User: I want to learn what makes a small binder better against one target, the potassium uptake system protein from Bacillales. These are the sequences.
Target: MAKKKQYAVIGLGRFGTSIARRLHEAGQEVLGIDIDEETVEDAEVYITEGIISDSTDEKALTSLAITNFDCVIVAIGDDIQANILTCMLLKNLGIKKIIAKAIGKRHGQVLEAIGVDIIIYPERDMGERVANQLLSPNTLDYIELSKDHNLEEIIIPEKMVGKNLRELDVRAKFNVSVIAIIRKGDIIISPSPEELLQKEDILVTIGNKNDLIRFSSID
Starting binder: QNSSEDIFEELLSFVSKVLKENPNISDEELAEKLKEYLKSKYPDFDFERKPRLLKILALALRKYIEENQ

This is the structural model for those sequences.
């Protein structure tokens, strides 16, 4: 059996509760913390234990033995000051892994300066994900390699069937690099410029996000 | 700075370092190290959900290094 871990989730709004529920369903120990009594009561079915507490009070945090937890998630979204102060207190207490919600760029920059390990922008990230799916329907899957660059799996457009990479001039026209072709379960790594593209080929590509949208939208 | 070549070169540099330290590293272990590197640099993205693409990227980088050495 894998070792059971202990998680604390501070702020039991929709984001915090979603994290807590999923961790609890996976058999992990989850302490839920919120200043609002009704919020804690509503979350009790999704967590191991709920505590009504003000996370900006250092004595309150130490009374919970918060330093014994493997990871603390700060999901406070409606009070930026409380979010920041809570993160500062957790960092000063020596918490090994802190995950925090940010609701804006400047908020995230402050959390980064504090030394928060993982900063999440739930609304921005979900919105961008939906928009990307609408803009790039030929994209099957992707990895974000940086703020501006992705690795993407793209189903080849019909117009590319029967051409090779040299003829298509993908790098010069789109500033996109093709690093692999997936064909009927086989993977052709670093394909030659002479490789003929076939129906239903999947191109594994690296490029700027906007360039990849242009490339994938050629139909 | 923002070109696909700059990102590719950065990843090549990392993988070259890993291969220098452990030339016989498995493709699975190389993909895992690449995952850790990307997580440390770009923590906003959930790399845990992309094991197949990470493996493909690792294989492509390894092959490129081996063919250009």
């Amino acid at each position: 059996m894998a070792k059971k871990k202990q998680y604390a989730v501070i702020g039991l709004g929709r984001f915090g509760t979603s994290i807590a529920r999923r961790l609890h369903e996976a058999g992990q120990e989850v302490l839920g913390i919120d200043i609002d009594e009704e919020t804690v009561e509503d979350a009790e079915v999704y967590i191991t234990e709920g505590i009504i507490s003000d996370s900006t009070d250092e004595k309150a945090l130490t009374s919970l033995a918060i330093t014994n937890f493997d990871c603390v998630i700060v999901a406070i979204g409606d009070d930026i000051q409380a979010n920041i102060l809570t993160c500062m207190l957790l960092k000063n207490l020596g918490i090994k892994k802190i995950i925090a919600k940010a609701i804006g760029k400047r908020h995230g920059q402050v959390l980064e300066a504090i030394g928060v390990d993982i900063i999440i922008y739930p609304e921005r990230d979900m919105g961008e994900r939906v928009a990307n799916q609408l803009l790039s329907p030929n994209t099957l899957d992707y990895i974000e390699l940086s703020k501006d660059h992705n690795l993407e799996e793209i189903i080849i457009p019909e117009k590319m069937v029967g051409k090779n990479l040299r003829e298509l001039d993908v790098r010069a026209k789109f500033n996109v690099s093709v690093i692999a072709i997936i064909r009927k379960g086989d993977i052709i790594i670093s394909p030659s410029p002479e490789e003929l593209l076939q129906k239903e080929d999947i191109l594994v590509t690296i490029g700027n996000k906007n360039d990849l949208i242009r490339f994938s939208s050629i139909d | 700075q923002n070109s696909s070549e700059d990102i590719f070169e950065e990843l090549l540099s990392f993988v070259s370092k890993v291969l220098k330290e452990n030339p016989n590293i498995s493709d699975e272990e190389l993909a895992e190290k690449l995952k850790e590197y990307l997580k440390s640099k770009y923590p906003d993205f959930d790399f845990e959900r992309k094991p197949r693409l990470l493996k493909i990227l690792a294989l492509a980088l390894r092959k490129y290094i081996e063919e250009n050495q």
How does the starting design sit on the target?

Reply: It is a 69-residue minibinder, and every pose and every outcome discussed here is computed from modelled structures, not measured in an experiment. In the model, binder helix 1 lies near target residues Leu145, His149 and Ile206, with Glu5 forming a salt bridge to target Arg171. The loop before helix 3 brings Phe45, Phe47 and Lys50 to the target strand Asp141-Glu144. Helix 3 adds Leu53, a hub touching five target residues, and Ile56, which faces Ile187 and Val204. Arg52 pairs with target Glu153.

User: Begin with helix 3. What does p.Ile56Lys do?

Reply: It is predicted to destabilize the complex, by a large margin, so the starting design remains the running best. Ile56 rests against target Ile187 and Val204, both greasy. The model can't place Lys56 reliably, so there are no new contacts to compare. A likely reason is that a charged side chain is poorly suited to such an oily patch.

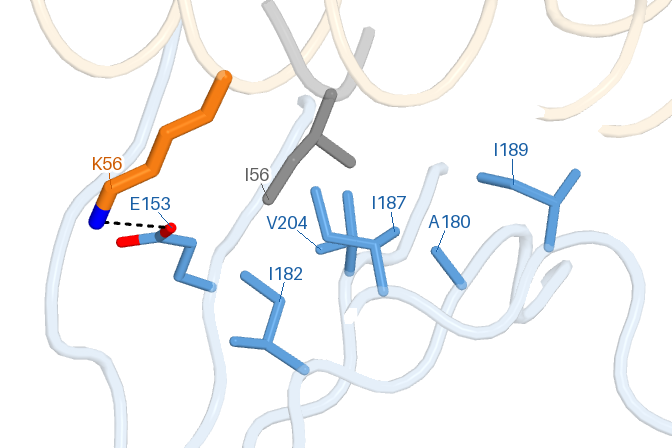
Close-up of p.Ile56Lys near target Ile182, Ile187, Ile189 and Val204, with the old side chain gray, the new one orange and the target's residues blue. Throughout, dashed lines are the polar contacts of just the one model drawn; the text counts only contacts that most of the models share.

User: The next step pairs a helix 1 mutation with a loop mutation, p.Phe8Val/p.Phe47Arg. What happens?

Reply: The predicted effect is close to neutral, and the pair is not carried forward. Val8 still touches target Ile206, as Phe8 does, while Arg47 loses the contact Phe47 makes with Ile143. Nearby, binder Ser4 swaps its backbone hydrogen bond to His149 for a hydrogen bond to Ser177, and Ile7 and Leu11 both lose Leu145. With that many losses, the contacts alone don't explain why the score holds.

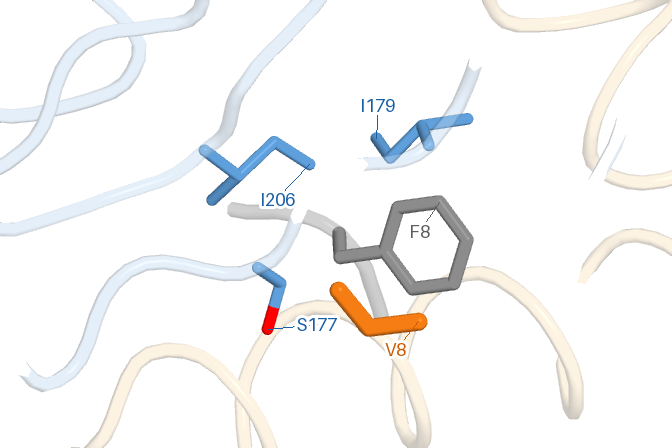
Close-up of p.Phe8Val beside target Ser177, Ile179 and Ile206.

User: What about two helix 1 positions together, p.Ile7Leu/p.Leu11Gln?

Reply: This double mutation scores far below the running best and is dropped. Beforehand, Ile7 lies against target Leu145 and His149, and Leu11 against Leu145. Afterwards neither new side chain has a dependable position. Polar Gln11 may be a poor partner for Leu145, but the two changes come together, so the blame can't be assigned.

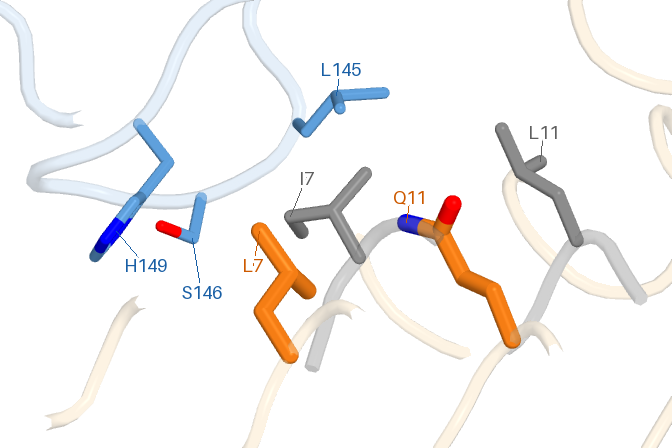
Close-up of p.Ile7Leu/p.Leu11Gln around target Leu145, Ser146 and His149.

User: Glu5 pairs with target Arg171. How does p.Glu5Asp fare?

Reply: It scores about level with the running best, which stays unchanged. Asp5 keeps the salt bridge to Arg171, though neighbouring Ser4 loses its contact with Ile206. The preserved negative charge probably matters more here than the side chain's length.

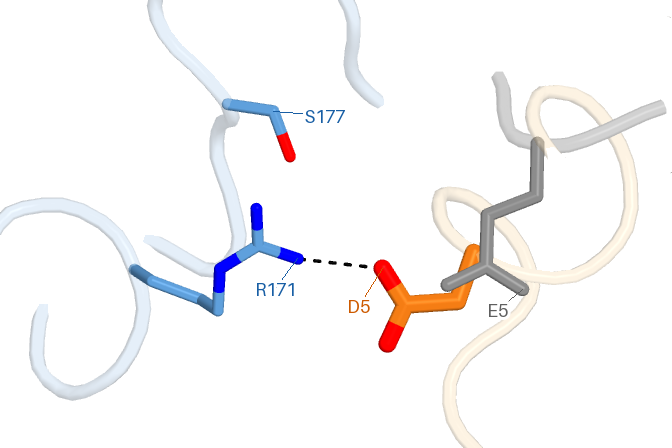
Close-up of p.Glu5Asp with target Arg171 and Ser177.

User: Now a step on the strand-facing side: p.Lys50Tyr/p.Leu53Ile. What is the result?

Reply: The predicted effect is strongly negative, and the pair is rejected. Lys50 makes a salt bridge with target Asp141 and also touches Ile143. Leu53 reaches Asp141, Tyr142, Ile143, Leu151 and Glu153. The model places neither replacement with confidence. Tyr50 lacks the positive charge that answers Asp141, which may be part of the cost, but the share due to Ile53 is unknown.

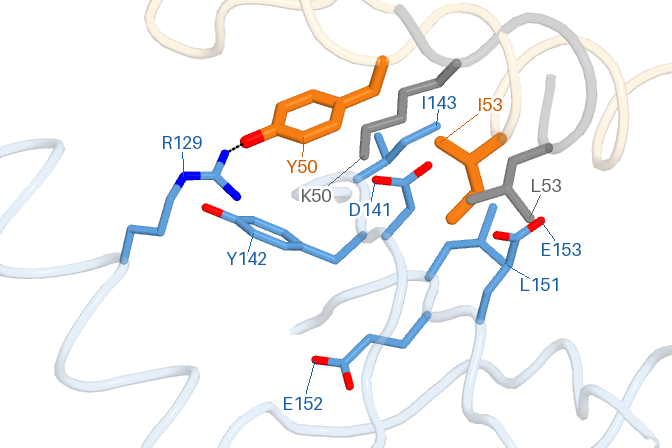
Close-up of p.Lys50Tyr/p.Leu53Ile near target Asp141, Tyr142, Ile143, Leu151 and Glu153.

User: And p.Phe47Thr/p.Leu59Val, one in the loop and one in helix 3?

Reply: Together they are expected to reduce affinity, so the running best stands. Phe47 covers target Ile143 and Leu59 covers Ile189; the modelled positions of Thr47 and Val59 are too uncertain to read. Both replacements are smaller, which perhaps leaves less greasy surface against those isoleucines. Neither is tested alone here.

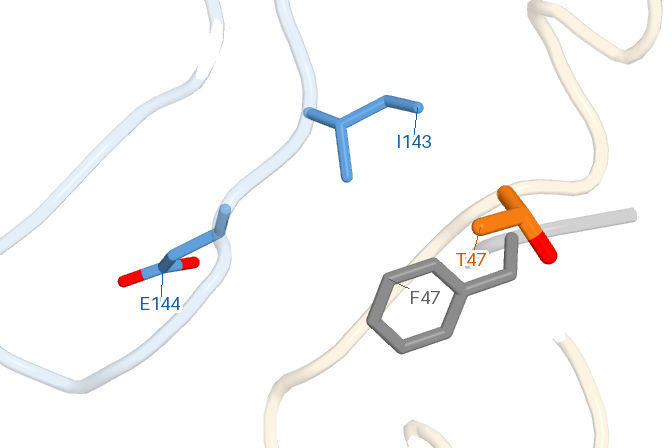
Close-up of p.Phe47Thr by target Ile143 and Glu144.

User: Position 47 again, this time alone: p.Phe47Tyr?

Reply: This one is predicted to stabilize the complex, and it becomes the new running best. Tyr47 keeps the contact with target Ile143, and its side chain adds a hydrogen bond to the backbone of Glu144. Ser4 loses its touch on Ile206 in the same model. The likely gain is a ring that stays on the greasy residue while its hydroxyl satisfies a polar group.

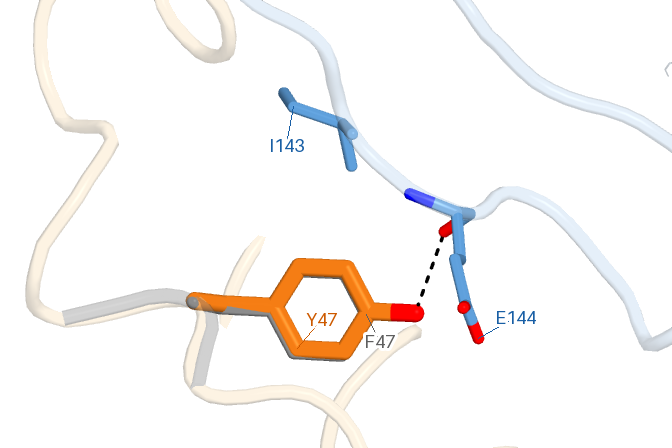
Close-up of p.Phe47Tyr with target Ile143 and Glu144.

User: With Tyr47 in place, what does p.Leu11Phe/p.Arg49Asn do?

Reply: It scores above the running best, and both mutations are carried forward. Phe11 contacts target Leu145 just as Leu11 does, and position 49, in the loop, has no steady target contact before or after. Leu57 loses its contact with Leu151. The larger Phe11 may cover Leu145 better, but this step can't separate its effect from that of Asn49.

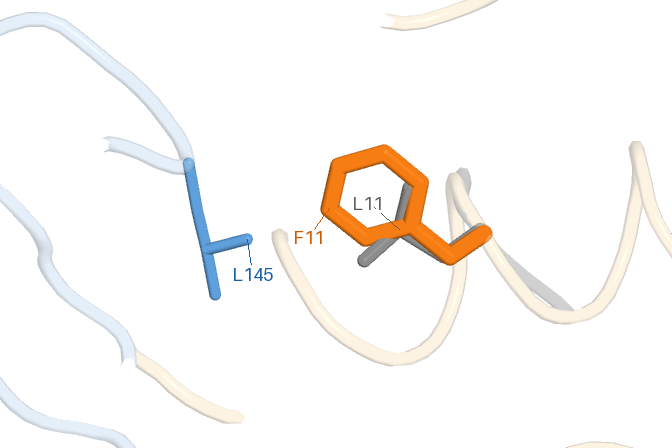
Close-up of p.Leu11Phe against target Leu145.

User: Next is p.Ser4Pro, near the start of helix 1. How does it turn out?

Reply: The predicted effect is positive, and Pro4 joins the running best. Ser4 has a backbone hydrogen bond to target His149 and a contact with Ile206. Pro4 gives up that hydrogen bond but touches Arg171, Asn175, Val176, Ser177 and Ile206. The broader contact, made by a compact nonpolar side chain, plausibly outweighs the lost bond.

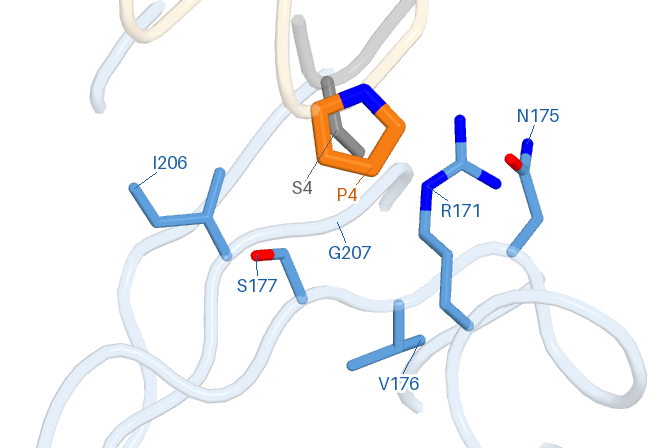
Close-up of p.Ser4Pro among target Arg171, Asn175, Val176, Ser177 and Ile206.

User: What if position 11 goes back while a loop acid is shortened, p.Phe11Leu/p.Glu48Asp?

Reply: The pair is predicted to destabilize the complex, so Phe11 and Glu48 stay. Leu11 still meets target Leu145, but Asp48 loses the contact Glu48 has with Ile118. Asp's shorter side chain may explain that loss. The drop also fits a preference for Phe at 11, although position 11 has again changed alongside another residue.

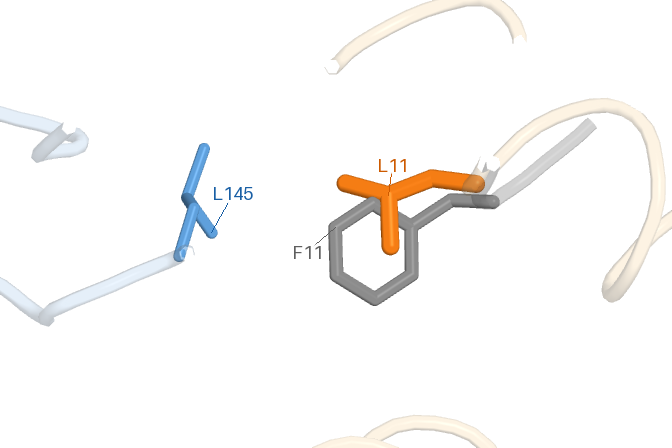
Close-up of p.Phe11Leu at target Leu145.

User: How does p.Leu59Met, in helix 3, compare?

Reply: There is essentially no predicted change, and the running best keeps Leu59. Both side chains rest against target Ile189. Met is also nonpolar and of similar size, which probably accounts for the even result.

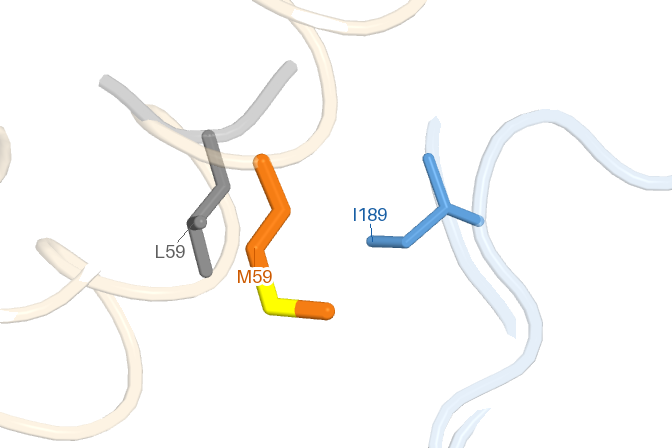
Close-up of p.Leu59Met beside target Ile189.

User: And p.Tyr47Phe, made on the current running best?

Reply: It scores below the running best, so Tyr47 is retained. Phe47 still covers target Ile143 but loses both the hydrogen bond to the backbone of Glu144 and the contact with that residue. Only the hydroxyl differs between the two side chains, so this step, like the earlier reverse change, points to that group as the useful part.

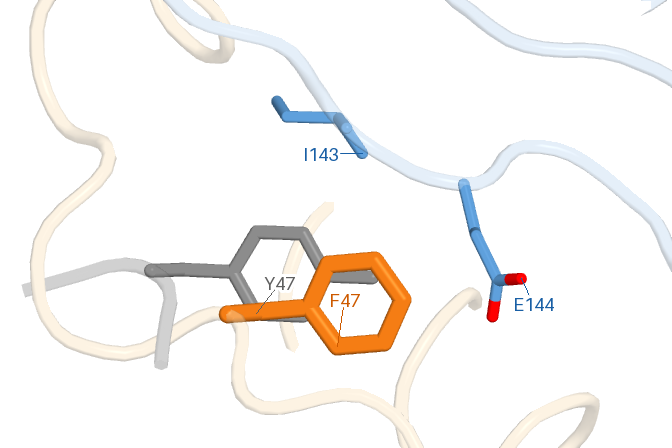
Close-up of p.Tyr47Phe near target Ile143 and Glu144.

User: Helix 1 again: what does p.Ile7Phe do?

Reply: It is expected to reduce affinity sharply, and it is discarded. Yet Phe7 keeps the contacts with target Leu145 and His149 and even adds Ser146, so the contact list doesn't explain the fall. One possibility is that the bulky ring fits this spot poorly.

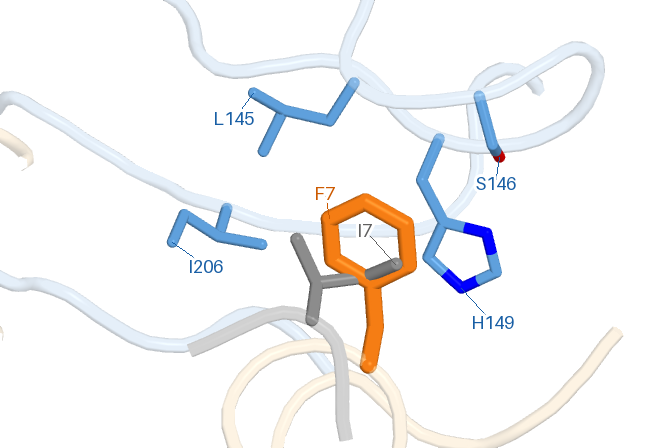
Close-up of p.Ile7Phe around target Leu145, Ser146, His149 and Ile206.

User: What about a smaller residue there, along with a change at the chain's start: p.Asn2Met/p.Ile7Val?

Reply: This pair is predicted to stabilize the complex and is carried forward. Met2 keeps the backbone hydrogen bond to target His149 that Asn2 makes. Val7 holds on to Leu145 and His149 and gains Ile206. The slimmer Val may let the helix settle closer, but Met2 could contribute too.

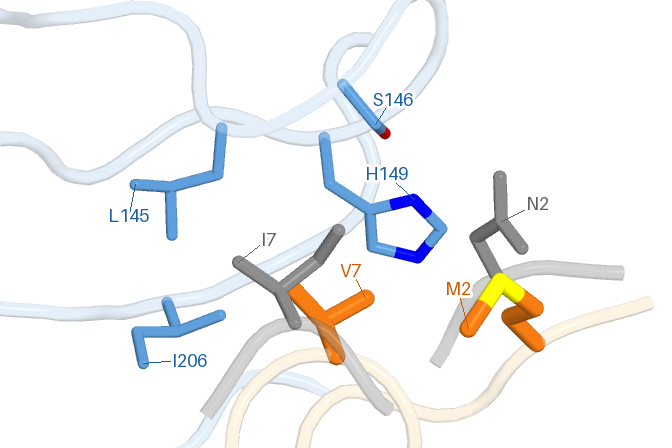
Close-up of p.Asn2Met/p.Ile7Val with target Leu145, Ser146, His149 and Ile206.

User: Now two helix 3 positions, p.Arg52Asn/p.Leu57Tyr. What is predicted?

Reply: A large negative effect, so neither is kept. Arg52 forms a salt bridge with target Glu153 and touches Ile182, whereas Leu57 makes only marginal contact with Leu145, Leu151 and Ile179. The new side chains have no trustworthy placement. Asn52 has no charge to offer Glu153, a plausible cost, though the bulkier Tyr57 may also do harm.

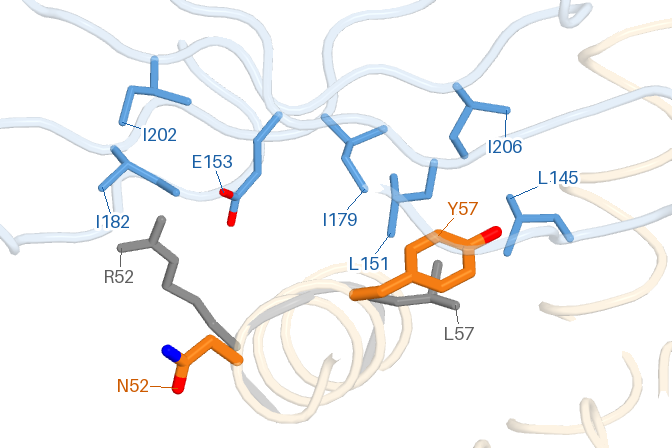
Close-up of p.Arg52Asn/p.Leu57Tyr near target Leu151, Glu153, Ile179 and Ile182.

User: And p.Val7Ile/p.Leu59Val?

Reply: The predicted effect is negative, and the running best is unchanged. Ile7 keeps all of Val7's contacts, with target Leu145, His149 and Ile206, and Val59 still meets Ile189. The losses fall nearby: Ala60 no longer touches Ile179, and Lys63 no longer touches Ser190. The smaller Val59 might loosen that end of helix 3, but the pairing leaves this open.

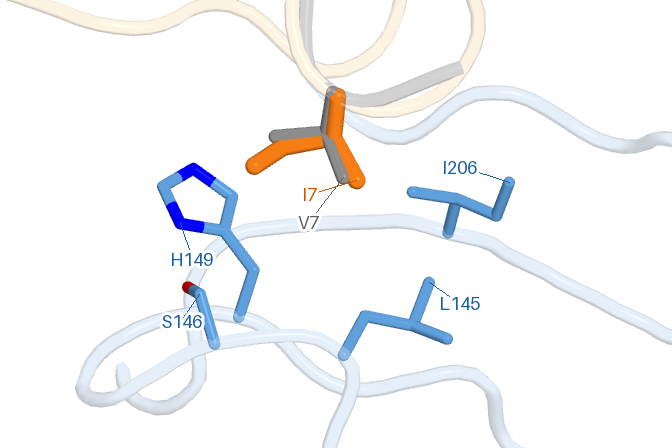
Close-up of p.Val7Ile by target Leu145, Ser146, His149 and Ile206.

User: Which design stands as the overall best, and what does this target want from a binder?

Reply: The overall best is the design from the p.Asn2Met/p.Ile7Val step, which also carries Pro4, Phe11, Tyr47 and Asn49. It is predicted to bind far better than the start.
Final binder: QMSPEDVFEEFLSFVSKVLKENPNISDEELAEKLKEYLKSKYPDFDYENKPRLLKILALALRKYIEENQ

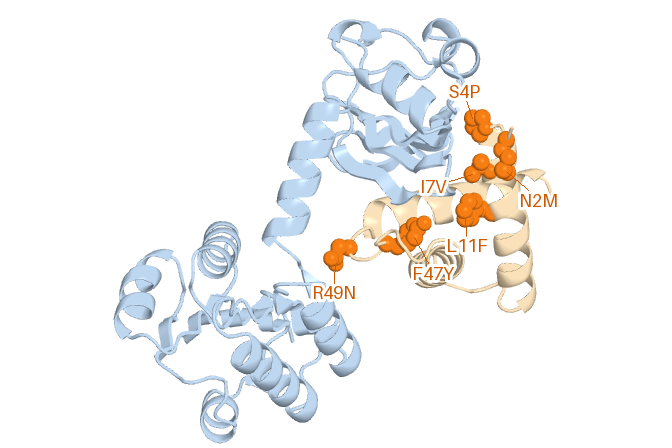
The whole final complex, with the target pale blue, the binder pale orange and the side chains that differ from the start as orange spheres.

The predictions favor a greasy interface pinned by a few well-matched polar contacts. Position 56 wants a nonpolar side chain against target Ile187 and Val204, and lysine should be avoided. At 59, Leu and Met serve equally well beside Ile189; Val appears only in pairs that score worse, so it is doubtful.

Position 47 gives the clearest lesson: an aromatic ring for Ile143 plus a hydroxyl for the backbone of Glu144, which means Tyr over Phe. In helix 1, Pro4 is favored for its broad contact, and position 7 should avoid Phe. Val7 and Phe11 look promising, but each was only ever changed to or from alongside another mutation.

Charge should answer charge. An acid at 5 suits target Arg171, and either Glu or Asp will do. Lys50 facing Asp141 and Arg52 facing Glu153 are best kept, as is Leu53 at the centre of the strand contact, although the evidence for all three comes from paired changes. Phe45 and Leu54 also touch the strand but were never varied, so their importance is only suggested by their contacts.